The target was a bacterial anti-sigma factor antagonist.

Target sequence: MEFQIQKETAATVVAVIGRMDAVTAPEYEKKLAGMMDEGEKNFIIDFGKLDYISSAGLRALLMTGKRVKSLGGLMLLANIGGAVKDVFAISGFGTIFPMHDTVQSALGAAEE

Starting minibinder sequence: QPIEISRKEFERYARKFLKDEKKLQELANSEKFYKLLIRLANLFKPDSPSEIARLVVATFLFLQ

Every structure and binding effect described here was predicted by computation, and none was measured.

The first step applied L43A/R54E/F62I to the starting design. Binder Leu43 had rested on target Val87, Ile90 and Ser91, binder Arg54 beside the like-charged target Arg59, and binder Phe62 against target Leu62, Gly65, Lys66, Ile96 and Phe97. Predicted affinity was much lower, and the variant could not be placed reliably. Shrinking two hydrophobic side chains probably cost more than the charge reversal could repay.

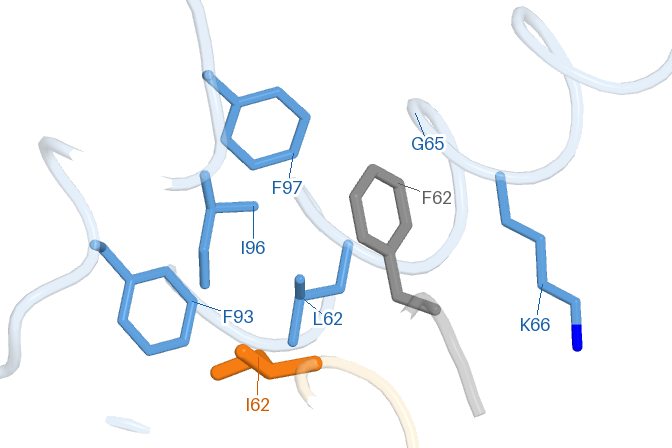
F62I, overlaid on the starting pose near target Leu62, Ile96 and Phe97, with the old side chain gray, the new one orange and target residues blue. These views use one predicted model apiece and draw its polar contacts as dashes; the text goes by what most predictions agree on, which may be fewer bonds.

Next came R54D/L55E, replacing the binder arginine beside target Arg59 and a leucine that touched target Ser55, Leu58 and Arg59. Computed binding went down sharply. Binder Asp54 formed a salt bridge with Arg59, but Glu55 kept only the Ser55 contact, and binder Asp47 lost its hydrogen bond to that serine. Putting a charge where leucine had covered nonpolar surface may have outweighed the new ion pair.

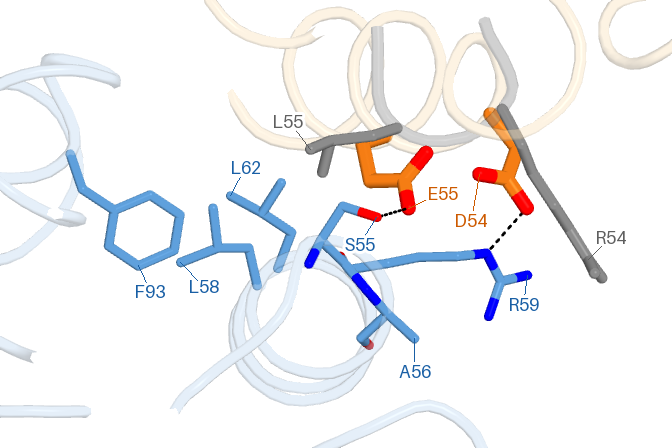
R54D/L55E with target Ser55, Leu58 and Arg59.

D47L/R54Y removed the binder loop aspartate that hydrogen-bonded to target Ser55, along with the arginine facing target Arg59. The pair was predicted to destabilize the complex severely, leaving no dependable binding mode. A leucine side chain cannot hydrogen-bond, which is one plausible cause, although the tyrosine may also have contributed.

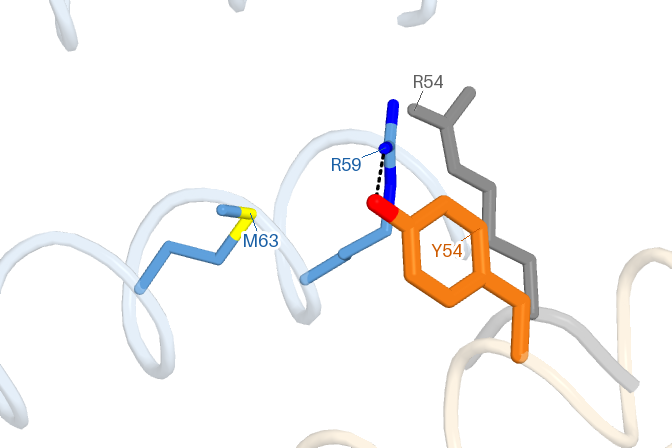
R54Y beside target Arg59 and Met63.

In F44L/L55A/A58M, the outgoing binder residues were Phe44, which lay against target Ser54, Ser55, Leu58 and Val87; Leu55, which shared Ser55 and Leu58 and also met Arg59; and Ala58, which touched only Arg59. Predicted affinity was far lower. The binder shifted, and although its Met58 reached target Leu62 and Met63, neither Leu44 nor Ala55 touched target Leu58. Uncovering that hydrophobic residue was a likely cost.

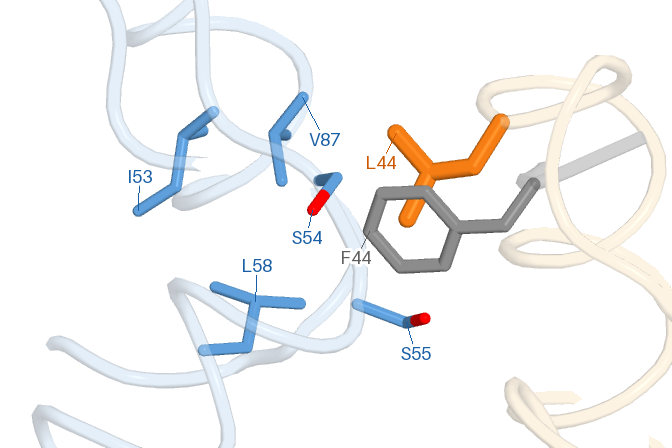
F44L with target Ser55, Leu58 and Val87.

L43I/L55I/F62W exchanged three hydrophobic binder residues for others, at the sites facing target Val87 and Ile90, Leu58 and Arg59, and Leu62 and Phe97, respectively. Computed binding fell steeply, and the docking became uncertain. Isoleucine branches closer to the helix backbone than leucine, and tryptophan is bulkier than phenylalanine, so shape probably mattered as well as hydrophobicity.

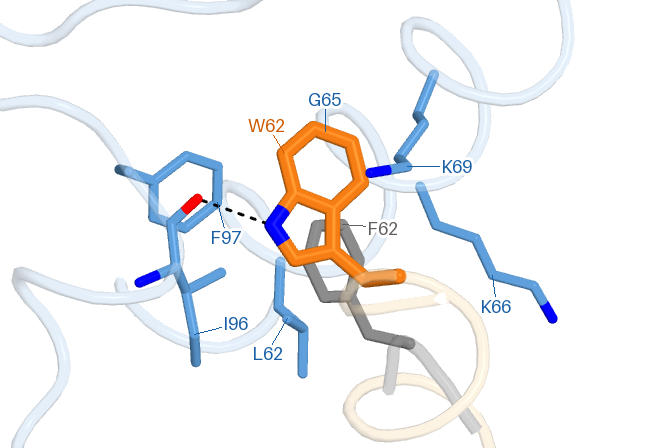
F62W among target Leu62, Lys66, Ile96 and Phe97.

The following step, L40S/I52L, altered binder Leu40, which leaned on target Ser91, and Ile52, which only grazed target Ser55. It was predicted to destabilize the complex greatly. Neither new residue made a lasting target contact, and binder Arg39 lost both its packing against target Ile90 and its hydrogen bond to that residue's backbone. Leu40 may have helped seat the binder's third helix, which carries Arg39.

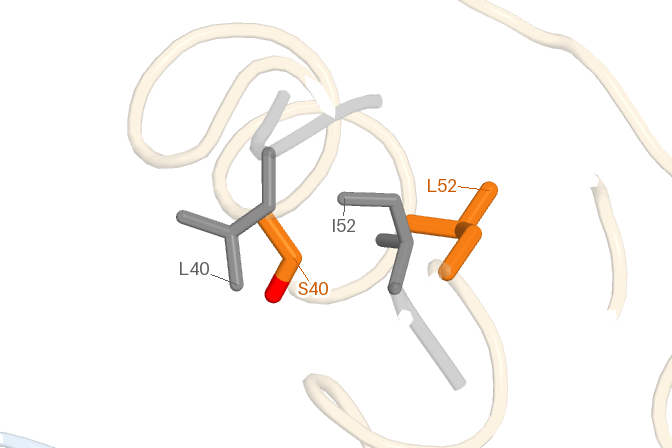
L40S/I52L, with the earlier binder overlaid on the new pose and no target residue near enough to draw.

F44Y/F62L changed two binder phenylalanines, one by target Leu58 and Val87, the other by target Leu62, Ile96 and Phe97. Predicted affinity dropped a long way, and no trustworthy pose emerged. The added hydroxyl may have been hard to accommodate at position 44, while leucine offered less surface than the ring at 62.

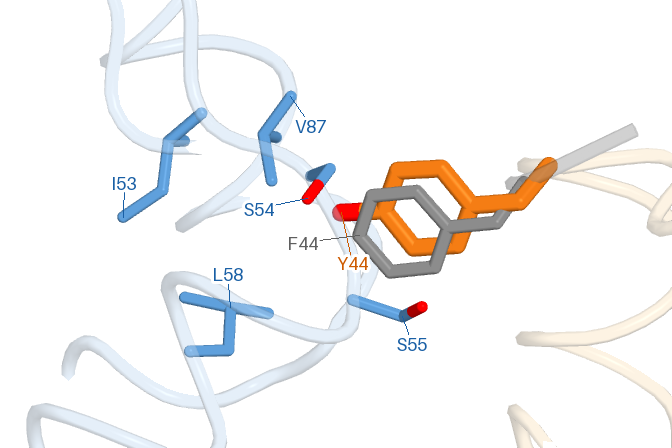
F44Y, overlaid on the starting pose near target Ser55, Leu58 and Val87.

With R39E/F62M, the binder gave up the arginine bonded to the backbone of target Ile90 and the ring lying against target Leu62 and Phe97. Computed binding went down heavily, with the binder's position unresolved. Glutamate cannot donate a hydrogen bond to a backbone carbonyl, and flexible methionine may have been a poor substitute for a flat ring.

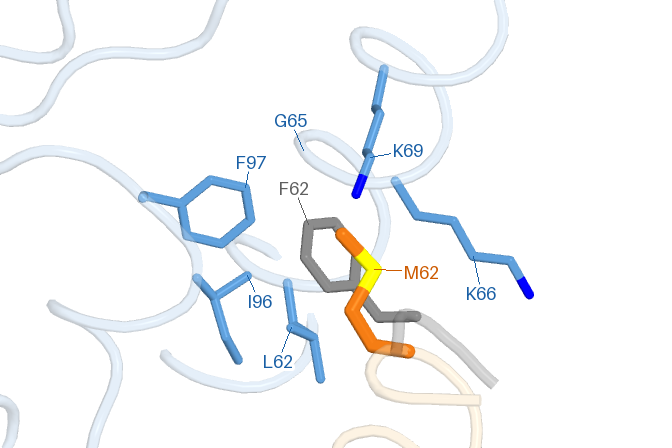
F62M with target Leu62, Lys66, Ile96 and Phe97.

L40Y/D47N/L55E involved the binder's contact with target Ser91, its loop hydrogen bond to target Ser55 and its leucine over target Leu58. Predicted affinity was much lower, and the model settled on no convincing arrangement. L55E had now appeared in two weakened variants, making it a suspect, though a bulkier residue 40 or a neutral residue 47 could also have hurt.

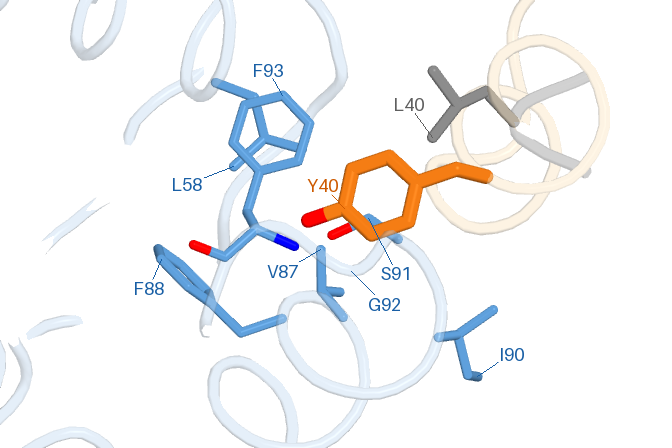
L40Y, overlaid on the starting pose near target Val87, Ile90 and Ser91.

L43E/F62Y added polar groups to the binder where Leu43 had met target Val87 and Ile90 and where Phe62 had met target Ile96 and Phe97. A large destabilization was predicted, and the pose was unreliable. Burying a carboxylate against aliphatic side chains is costly, and the tyrosine hydroxyl may have lacked a partner.

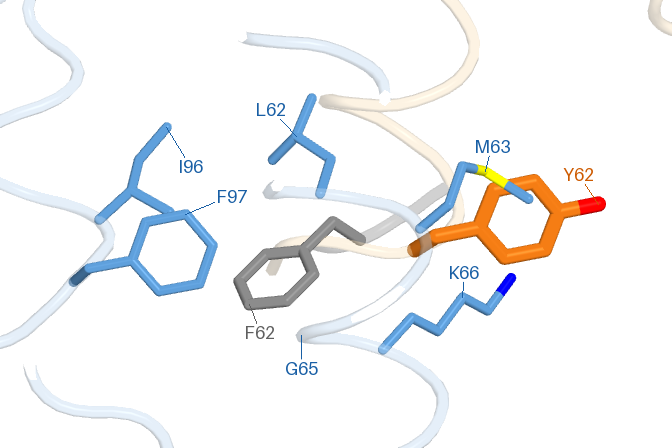
F62Y, overlaid on the starting pose near target Leu62, Ile96 and Phe97.

Both binder residues replaced in R54M/A58R had touched target Arg59. Computed binding went down, though less than in the preceding steps. Binder Met54 stayed against Arg59, whereas Arg58 merely brushed target Leu62 and Met63, and binder Leu43 lost target Ser91. The edits moved a positive charge along the helix and gave up a close alanine contact, which may have canceled any relief from repulsion.

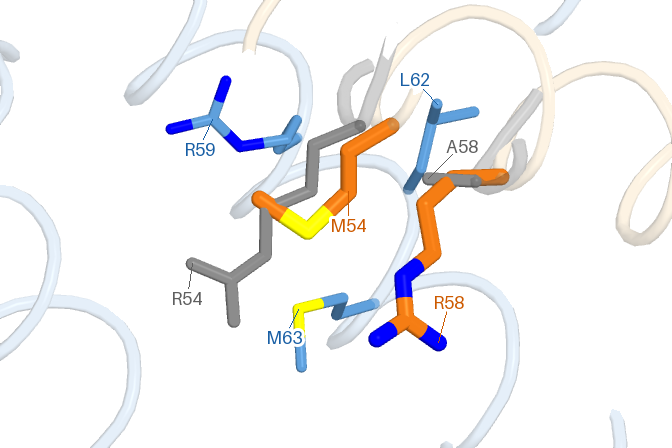
R54M/A58R with target Arg59, Leu62 and Met63.

F33Y/D47E/R54E combined an edit at binder Phe33, which had no persistent target contact, with edits to the aspartate bonded to target Ser55 and the arginine beside target Arg59. Predicted affinity was higher, and this variant became the current lead. Binder Glu47 hydrogen-bonded to both the side chain and the backbone of Ser55, Glu54 formed a salt bridge with Arg59, and Tyr33 stayed off the target. Longer reach at 47 and attraction in place of repulsion at 54 probably helped, though neither was tested alone. R54E had also featured in the first step, but here the hydrophobic contacts were left intact.

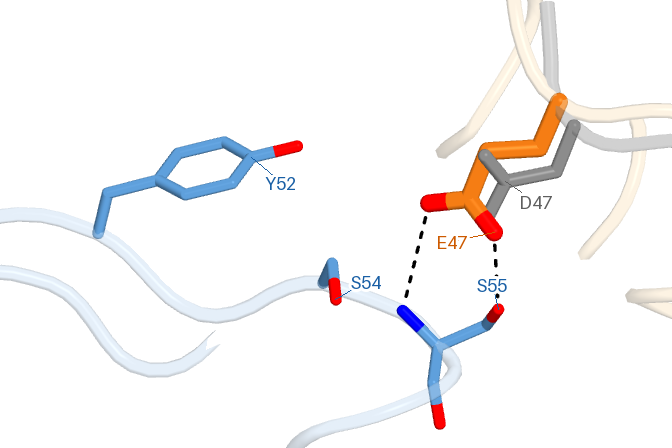
D47E with target Tyr52, Ser54 and Ser55.

R39E/E54I/L63N was then applied to the current lead, in which Arg39 bonded to the backbone of target Ile90, Glu54 paired with target Arg59 and Leu63 had no regular target partner. Computed binding declined sharply. Binder Ile54 still touched Arg59 but could not form a salt bridge, while Glu39 and Asn63 only skimmed target Ile90 and Ile96, respectively. Losing two polar interactions was the likely reason.

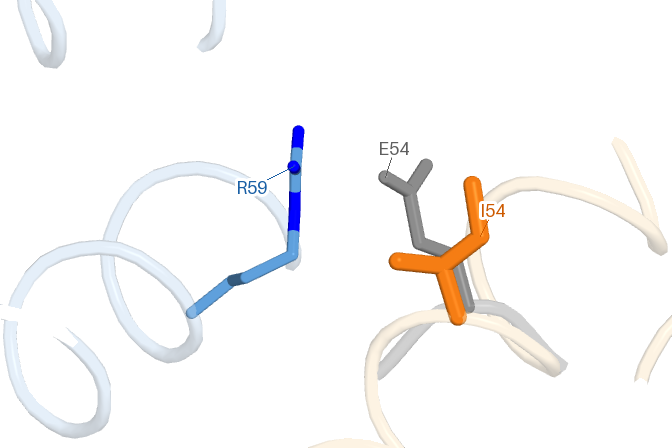
E54I beside target Arg59.

P46K/T59I replaced a binder loop proline that made no sustained target contact and a threonine that lightly touched target Leu62, Phe93 and Ile96. The edits were predicted to stabilize the complex and were carried forward into the current lead. Binder Ile59 settled against Phe93 and Ile96, while Lys46 did not engage the target. Swapping a hydroxyl for hydrocarbon plausibly suited this nonpolar patch, though an indirect effect of Lys46 remained possible. The gain came despite binder Arg39 losing its hydrogen bond to target Ile90.

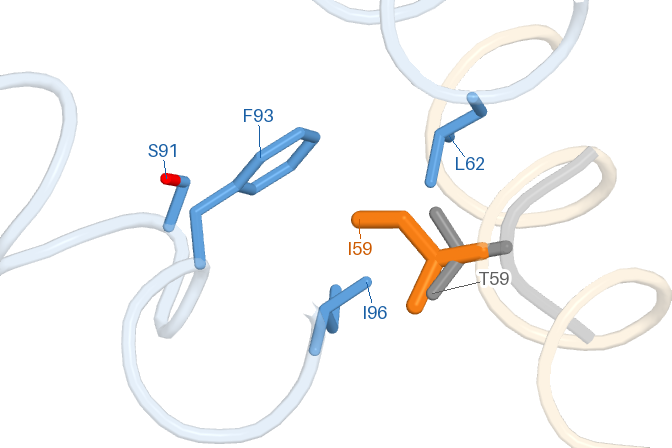
T59I with target Leu62, Phe93 and Ile96.

R39Q/L55W changed binder Arg39, by now only glancing off target Ile90, and Leu55, which lay on target Ser55, Leu58 and Arg59. Predicted affinity was far lower. Binder Gln39 sat against Ile90, and Trp55 reached target Leu62 and Phe93 but left Ser55. Binder Leu40, Ala58 and Ile59 lost target Ser91, Arg59 and Phe93, respectively, suggesting that the large indole made its contacts at the expense of others.

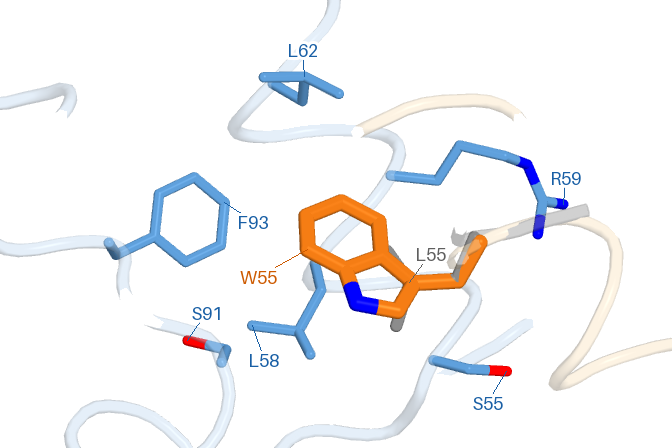
L55W with target Leu58, Arg59, Leu62 and Phe93.

E47Y/E51H removed two binder glutamates, the first hydrogen-bonded to target Ser55 and the second just within its reach. Computed binding went down by a wide margin. Binder Tyr47 bonded to target Ser54 instead, His51 remained peripheral, and Arg39 regained its bond to target Ile90. These bonds apparently did not replace the carboxylate's hold on Ser55, and removing negative charge may also have weakened attraction to target Arg59.

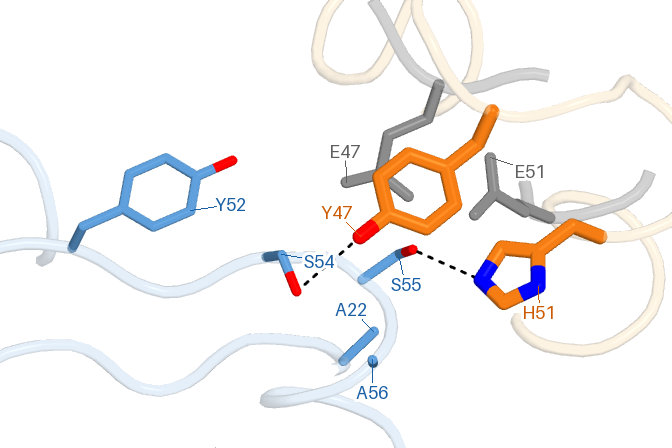
E47Y/E51H with target Tyr52, Ser54 and Ser55.

R39A/E51Q/I59F altered two marginal binder residues, near target Ile90 and Ser55, and the isoleucine resting on target Phe93 and Ile96. It was predicted to destabilize the complex. Binder Ala39 and Gln51 stayed marginal, while Phe59 kept both partners and added target Leu62 and Ser91. The contacts did not explain the decline.

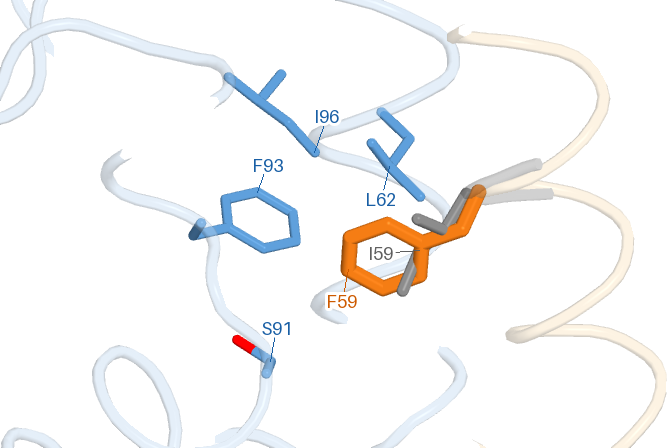
I59F with target Leu62, Ser91, Phe93 and Ile96.

The best design overall carried F33Y/P46K/D47E/R54E/T59I. Its interface was modelled with confidence, and its predicted affinity was far higher than that of the starting design.

Final sequence: QPIEISRKEFERYARKFLKDEKKLQELANSEKYYKLLIRLANLFKKESPSEIAELVVAIFLFLQ

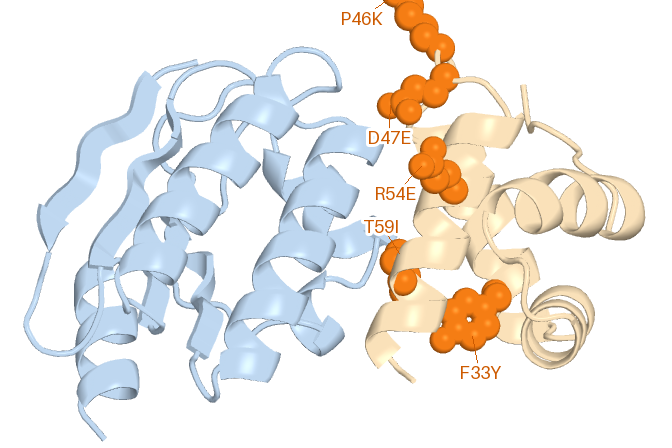
The final complex, with the target pale blue, the binder pale orange and side chains that differ from the start as orange spheres.

For this target, the predictions favored a closely fitted hydrophobic face with acidic residues alongside it. On the binder, that meant Leu40 against target Ser91, Leu43 against target Val87 and Ile90, and Phe44 and Leu55 covering target Leu58. It also meant isoleucine at 59 against target Phe93 and Ile96, and Phe62 against target Leu62, Gly65, Lys66, Ile96 and Phe97. Glutamate was favored at binder position 47, to hydrogen-bond with target Ser55, and at 54, to pair with target Arg59, with a small alanine at 58 next to that arginine.

The predictions argued against shrinking, enlarging or charging the binder's leucines and phenylalanines at these sites, removing either acidic partner, or placing positive charge near target Arg59. Because edits always came in groups, these preferences were inferred from combinations, and additional contacts alone did not ensure stronger computed binding.